# A nanobody against the helix-and-strand face of VP5

The nanobody covered a patch of VP5 where a helix lay beside several strands and loops, mixing hydrophobic side chains with small polar ones.

Target sequence: MMFNIYAVRDVKVGFQSITIQPNDPVAARSFESTVINSDSVLFTHAEDFSLYRLGTWDSDTGHIIPEEMPVLILEARSCLQGGKKHV

Starting nanobody: QVKLEESGGGLVQAGRSLRLSCAASEHSFSDYNMGWFRQAPGKERESVAVIDTNTGITSYADSVKGRFTISRDNAKKTLYLQMNSLKPEDTAVYYCAAFLPFLPGFSSWGQGTQVTVSS

Structure prediction before any mutation:
Amino acid sequence: MMFNIYAVRDVKVGFQSITIQPNDPVAARSFESTVINSDSVLFTHAEDFSLYRLGTWDSDTGHIIPEEMPVLILEARSCLQGGKKHV
Amino acid sequence: QVKLEESGGGLVQAGRSLRLSCAASEHSFSDYNMGWFRQAPGKERESVAVIDTNTGITSYADSVKGRFTISRDNAKKTLYLQMNSLKPEDTAVYYCAAFLPFLPGFSSWGQGTQVTVSS
């Protein structure tokens, strides 16, 4: 089964939080939920964080195909525009 | 923050089964990875079973593979652990935990439910 590989980029540290997700829309929704619901640095310092797709992973063969360059999917600050914080 | 409440623990004879439940209060329950952890007296807390919310991939501790099954019902906001062929070494406090996919180390924990397996 094919999955996409994602990581969160912190402009001050680099890429972190590598994970597998089925596709970009699902990854973006989960990232938004993480930003909104965590009360973490992703919320308090959202301007520093973004979600990137790094490549694909085939769970049947173990094969990984990286993107030529990481692909920006969503910026954390965009998740907070319009007052969407849930408390 | 998601609030988690475990139930279904108790005293049971070896070889029998129990089903643990973990109820969540959060409307975004489906956004969380979920897991069961356990801690026996004098031992470190250990991962028992985890289910990834978006991929459905499950993982199990070697000691429970083939005997325990993790599952979730997003409509009921409930996580389950079916524990079959219970052994005395399964005796522990079992904790439900919720983890956000993109924030390592961030977790919410229940208060735990005691499972005691007698021979």

Each effect described comes from rating a predicted interface, so structures and outcomes alike were computed, not measured. Numbering is sequential along each chain, following no antibody scheme. All substitutions were in the nanobody.

## CDR2 and CDR3 across the site

The first design combined Asp52→Asn and Phe99→Lys, replacing residues with no stable target contact. It ranked higher and became the parent sequence, the basis for subsequent substitutions and comparisons. Asn52 grazed target Thr19 and Ile20, Lys99 stayed free, and binder Thr55 and Ile57 gained target Gln21 and Trp57, respectively. CDR2 may have settled closer, though neither substitution was isolated.

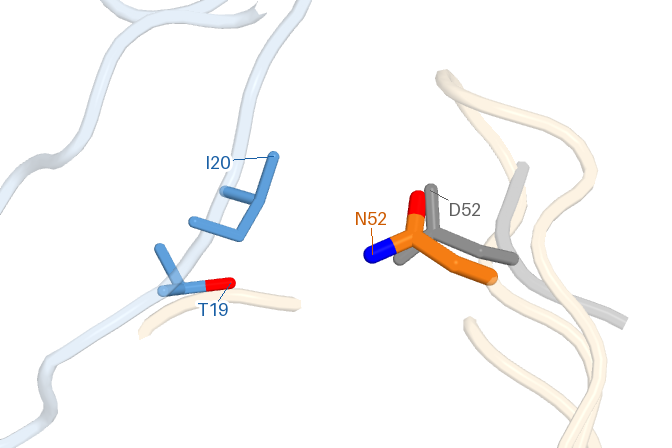
Asp52→Asn beside target Thr19 and Ile20, with the old side chain gray, the new orange and target residues blue. In every panel, a dashed line is a polar contact in that particular model; the text follows the consensus of the predictions, so the two can differ.

Next came Asn52→Arg, Leu100→Arg and Phe102→Arg. Leu100 had touched target Thr34, Asn37 and Ser38, while Phe102 sat in a pocket including target Val8, Phe31 and Leu51. The predicted loss was large, and no reliable pose emerged. Burying charge in that pocket was one plausible cause.

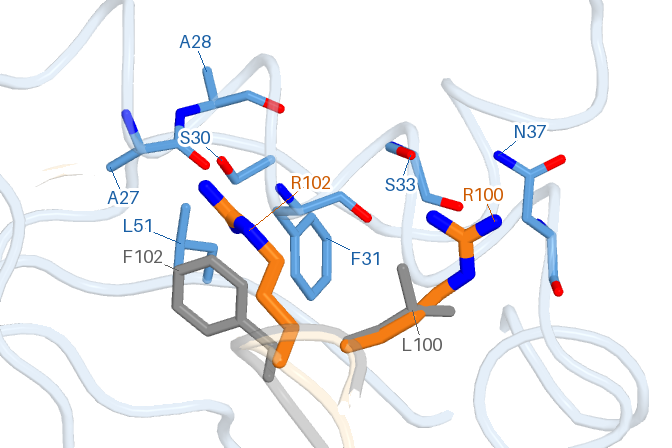
Phe102→Arg and Leu100→Arg, overlaid on the parent pose, near target Phe31, Ser33 and Leu51.

Asp31→Leu, Thr55→Tyr and Pro101→Ile followed. Asp31 had hydrogen-bonded to target Ser33, Thr55 lay against target Phe3, Ile20 and Gln21, and Pro101 only skimmed the surface. This design ranked lower. Leu31 met target Ser33 and Thr34, and the Ile101 backbone bonded to target Ser17, but Tyr55 and binder Asn54 both lost target Gln21, suggesting that CDR2 had shifted.

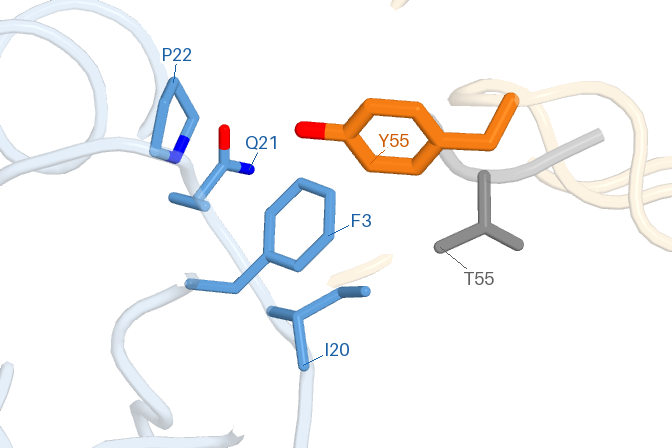
Thr55→Tyr near target Phe3, Ile20 and Gln21, with the parent overlaid on the new pose.

## The helix edge and the loop flanks

Leu100→Arg was then made alone, where leucine had rested on target Thr34, Asn37 and Ser38. It was predicted to be advantageous and was kept. Arg100 retained target Thr34 and hydrogen-bonded to target Ser33, which binder Asp31 released, and the binder's Pro101 backbone gained a bond to target Thr34. This polar edge probably suited a long side chain with a polar tip.

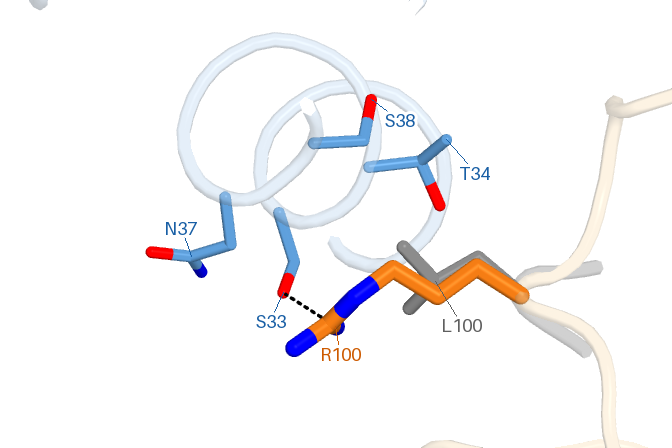
Leu100→Arg beside target Ser33, Thr34, Asn37 and Ser38.

Another design joined Thr55→Val, against target Phe3, Ile20 and Gln21, with Arg100→Phe at target Ser33 and Thr34, and Ser107→Asp off the interface. It was expected to be a weaker binder. Val55 kept its neighbours and Phe100 packed as leucine had, but the hydrogen bonds from binder positions 100 and 101 vanished, which may explain the loss.

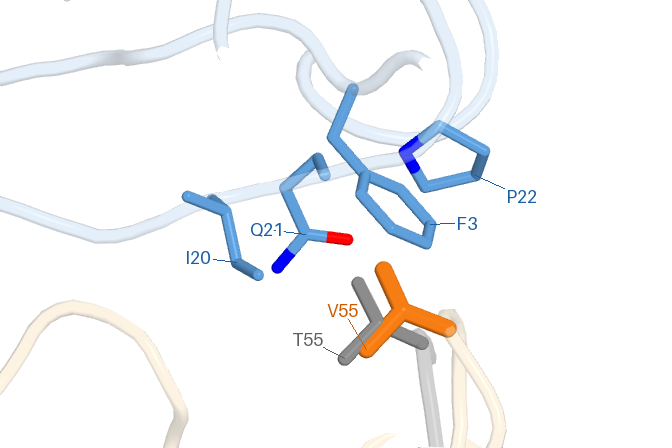
Thr55→Val beside target Phe3, Ile20, Gln21 and Pro22.

Thr53→Val and Gly105→Ser changed two residues without lasting target contacts. The pair gave a predicted gain and entered the parent sequence. Neither new side chain engaged VP5, so the contacts offered no explanation.

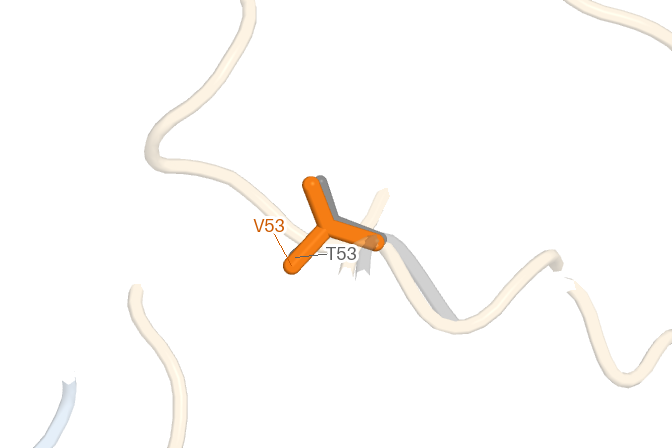
Thr53→Val, with no target residue near enough to draw.

## The strands and the loop beyond the helix

Thr55→Tyr was paired with Leu103→His. Thr55 by then also reached target Pro22, and Leu103 lay on target Thr34, Ser40 and Leu42. The combination was predicted to be very damaging, and the nanobody could not be placed reliably. Crowding in CDR2 or poorer hydrophobic packing in CDR3 could have been responsible.

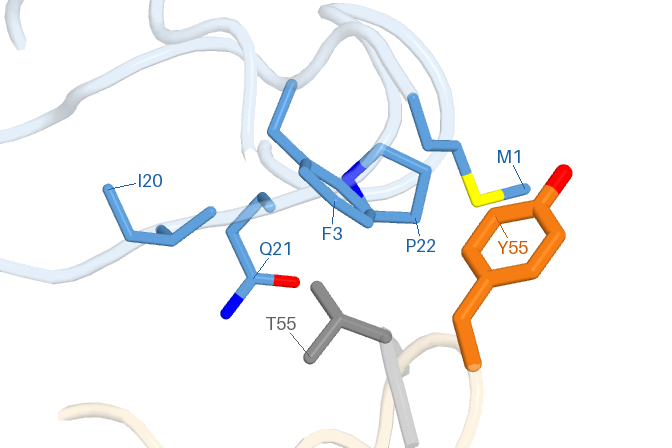
Thr55→Tyr, overlaid on the parent pose, near target Phe3, Ile20 and Pro22.

Pro101→Tyr and Leu103→Tyr replaced that same leucine and a proline resting on target Ser30. The design ranked far lower. Tyr101 added target Gln21, Tyr103 traded target Leu42 for Ser38, and binder Asn54 lost its bond to target Ser30. The larger rings may have displaced CDR2.

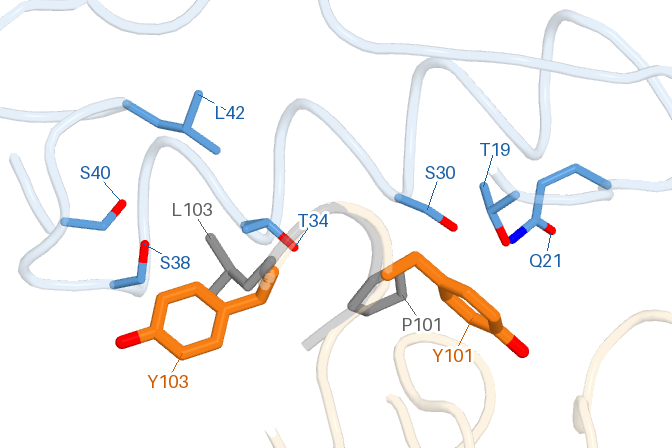
Pro101→Tyr and Leu103→Tyr among target Gln21, Ser30, Thr34 and Leu42.

Ser28→Asn and Asn33→Asp, at CDR1 positions without steady contacts, accompanied Ile57→Leu, where isoleucine touched target Phe3 and Trp57. The result was expected to be a stronger binder, and all three were carried forward. Leu57 added target Ile20, while the other two remained unengaged. A closer hydrophobic fit was plausible, but the credit could not be divided.

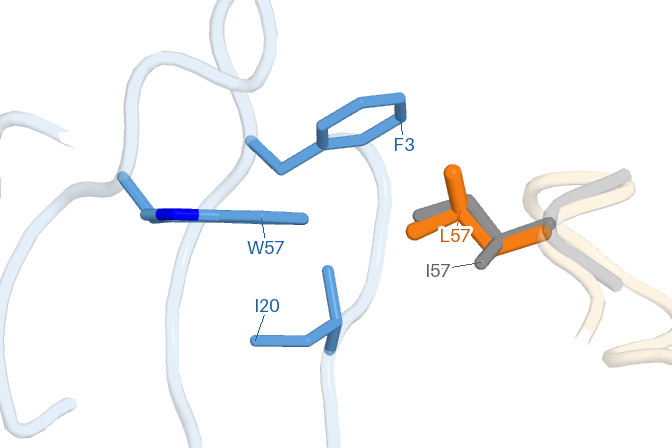
Ile57→Leu against target Phe3, Ile20 and Trp57.

## The polar niche and the pocket

Asn54→Tyr altered a residue that hydrogen-bonded to target Gln21 and Ser30 and nestled against target Pro22 and Val26. A large predicted loss followed. Tyrosine touched the same residues but made neither bond, and binder Asn52 lost its bond to the target's Ile20 backbone. Packing apparently could not replace this polar network.

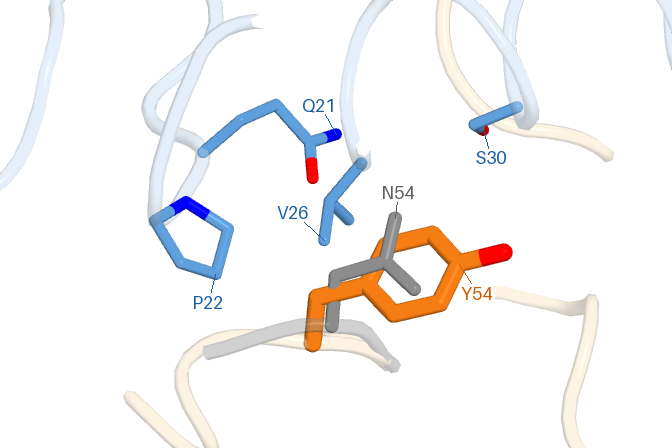
Asn54→Tyr among target Gln21, Pro22, Val26 and Ser30.

Thr55→Trp and Leu103→Tyr changed the residues lying on target Phe3 and Leu42, respectively. Together they were predicted to be severely harmful, leaving no trustworthy pose. One or both sites may have lacked room for a ring.

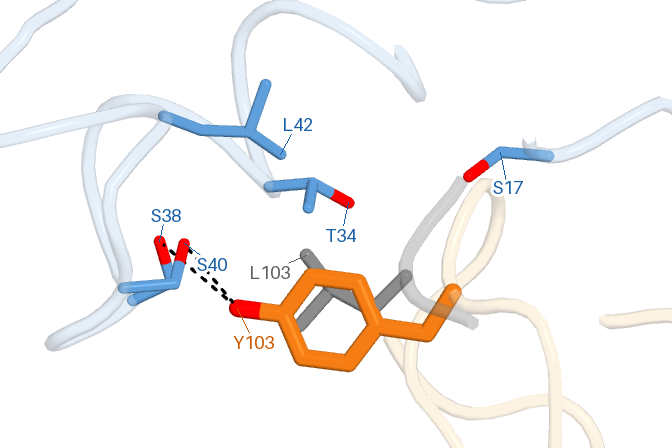
Leu103→Tyr near target Thr34, Ser40 and Leu42.

Phe102→Val shortened the side chain surrounded by target Val8, Thr19, Gln21, Ala27, Ser30, Phe31 and Leu51. It ranked far lower. Valine kept target Val8 and Phe31 and picked up target Thr34 and a backbone bond to Ser17, but lost the rest, probably leaving the pocket underfilled.

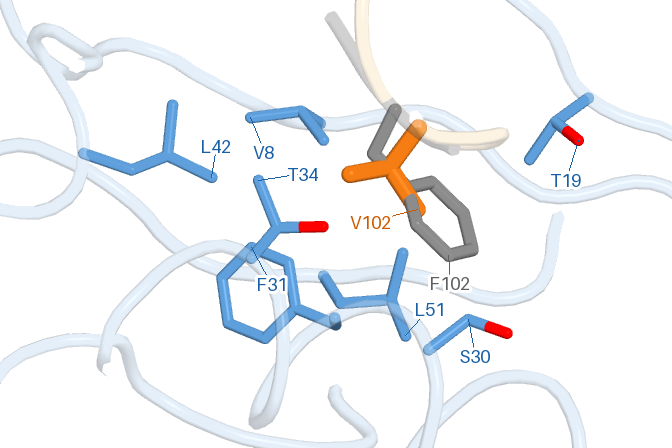
Phe102→Val among target Val8, Phe31, Thr34 and Leu51.

Asn52→Tyr, Thr55→Tyr and Arg100→Asn came together. Asn52 had bonded to the target's Ile20 backbone, Thr55 had packed alongside, and Arg100 by then lay on target Thr34 and Asn37. The predicted loss was large, with no dependable pose to inspect. Two tyrosines may have overcrowded CDR2.

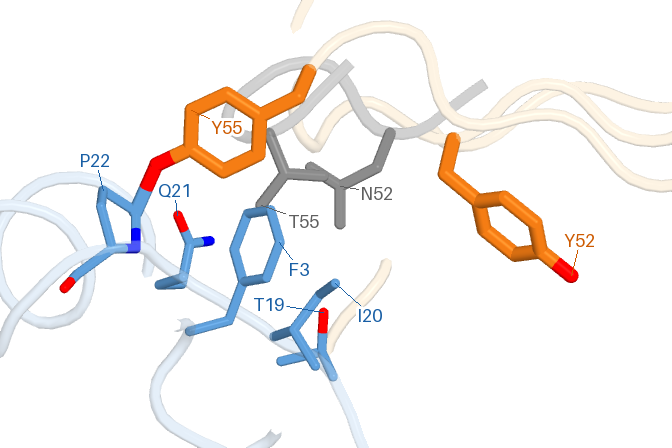
Asn52→Tyr and Thr55→Tyr near target Phe3, Thr19 and Ile20.

Asn54→Ile and Pro101→Ala replaced the amide bridging target Gln21 and Ser30 and the proline on that same serine. This design was expected to be a much weaker binder. Ala101 kept the backbone bond to target Thr34, but Ile54 merely touched target Gln21 and Pro22, and binder Asn52 again lost its bond. As with Tyr54, missing hydrogen bonds were the likely cost.

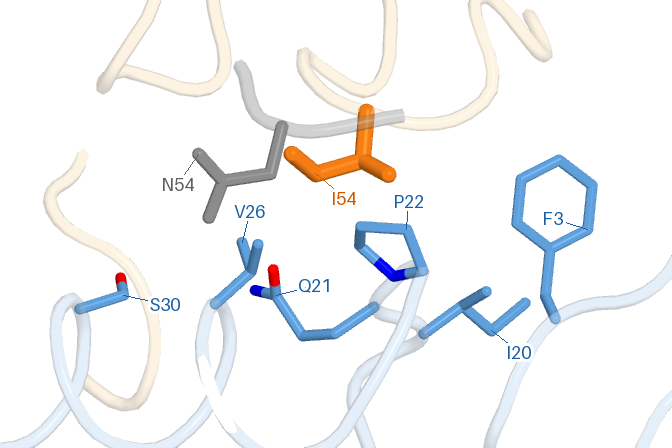
Asn54→Ile near target Gln21, Pro22, Val26 and Ser30.

Phe102→His put a different ring into the pocket lined by target Val8, Phe31 and Leu51. It was predicted to be harmful, though less so than valine. Histidine kept target Ser30, Phe31 and Leu51 and bonded to the target's Ala27 backbone, but lost target Val8, Thr19 and Gln21. A smaller, polar ring seemed only a partial replacement.

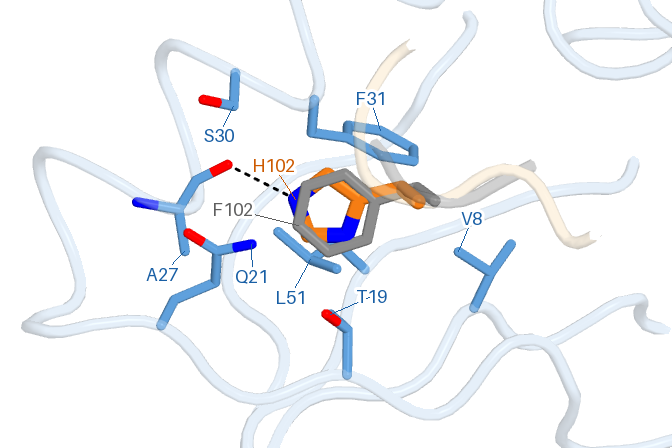
Phe102→His among target Val8, Ala27, Phe31 and Leu51.

Thr55→Ile and Pro101→Tyr enlarged the residues against target Phe3 and Ser30, respectively. The design ranked far lower. Ile55 kept threonine's contacts, but Tyr101 and binder Asn54 both lost target Ser30, and binder Leu57 lost target Phe3. Both designs containing Tyr101 broke the same Asn54 bond, which implicated the tyrosine without isolating it.

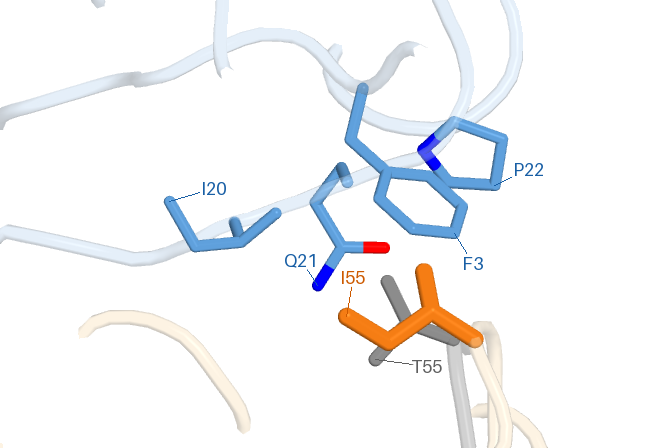
Thr55→Ile beside target Phe3, Ile20, Gln21 and Pro22.

## The whole interface

The best design carried Ser28→Asn, Asn33→Asp, Asp52→Asn, Thr53→Val, Ile57→Leu, Phe99→Lys, Leu100→Arg and Gly105→Ser. It ranked far higher than the starting nanobody, and its interface was predicted with confidence.

Final sequence: QVKLEESGGGLVQAGRSLRLSCAASEHNFSDYDMGWFRQAPGKERESVAVINVNTGLTSYADSVKGRFTISRDNAKKTLYLQMNSLKPEDTAVYYCAAKRPFLPSFSSWGQGTQVTVSS

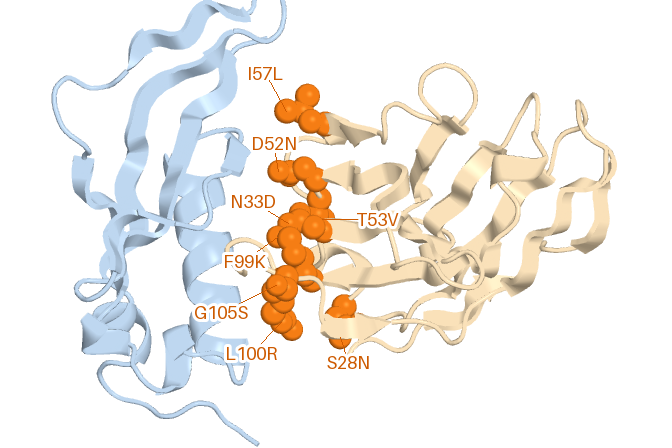
The final complex, with VP5 pale blue, the nanobody pale orange and side chains differing from the start as orange spheres.

The predictions most clearly favored two binder residues: Phe102, a hydrophobic ring filling the pocket, and Asn54, a compact amide bonding to target Gln21 and Ser30. Arginine at binder position 100 was preferred to leucine at the polar helix edge.

On the less direct evidence of combined substitutions, they also favored Asn52 against the target backbone, a small Thr55 and an aliphatic Leu57 over target Phe3 and Ile20, Pro101 against the helix, and Leu103 beside target Leu42. They disfavored smaller or more polar residues at binder position 102, loss of the amide at 54, and designs with bulky aromatic rings at 52, 55, 101 or 103.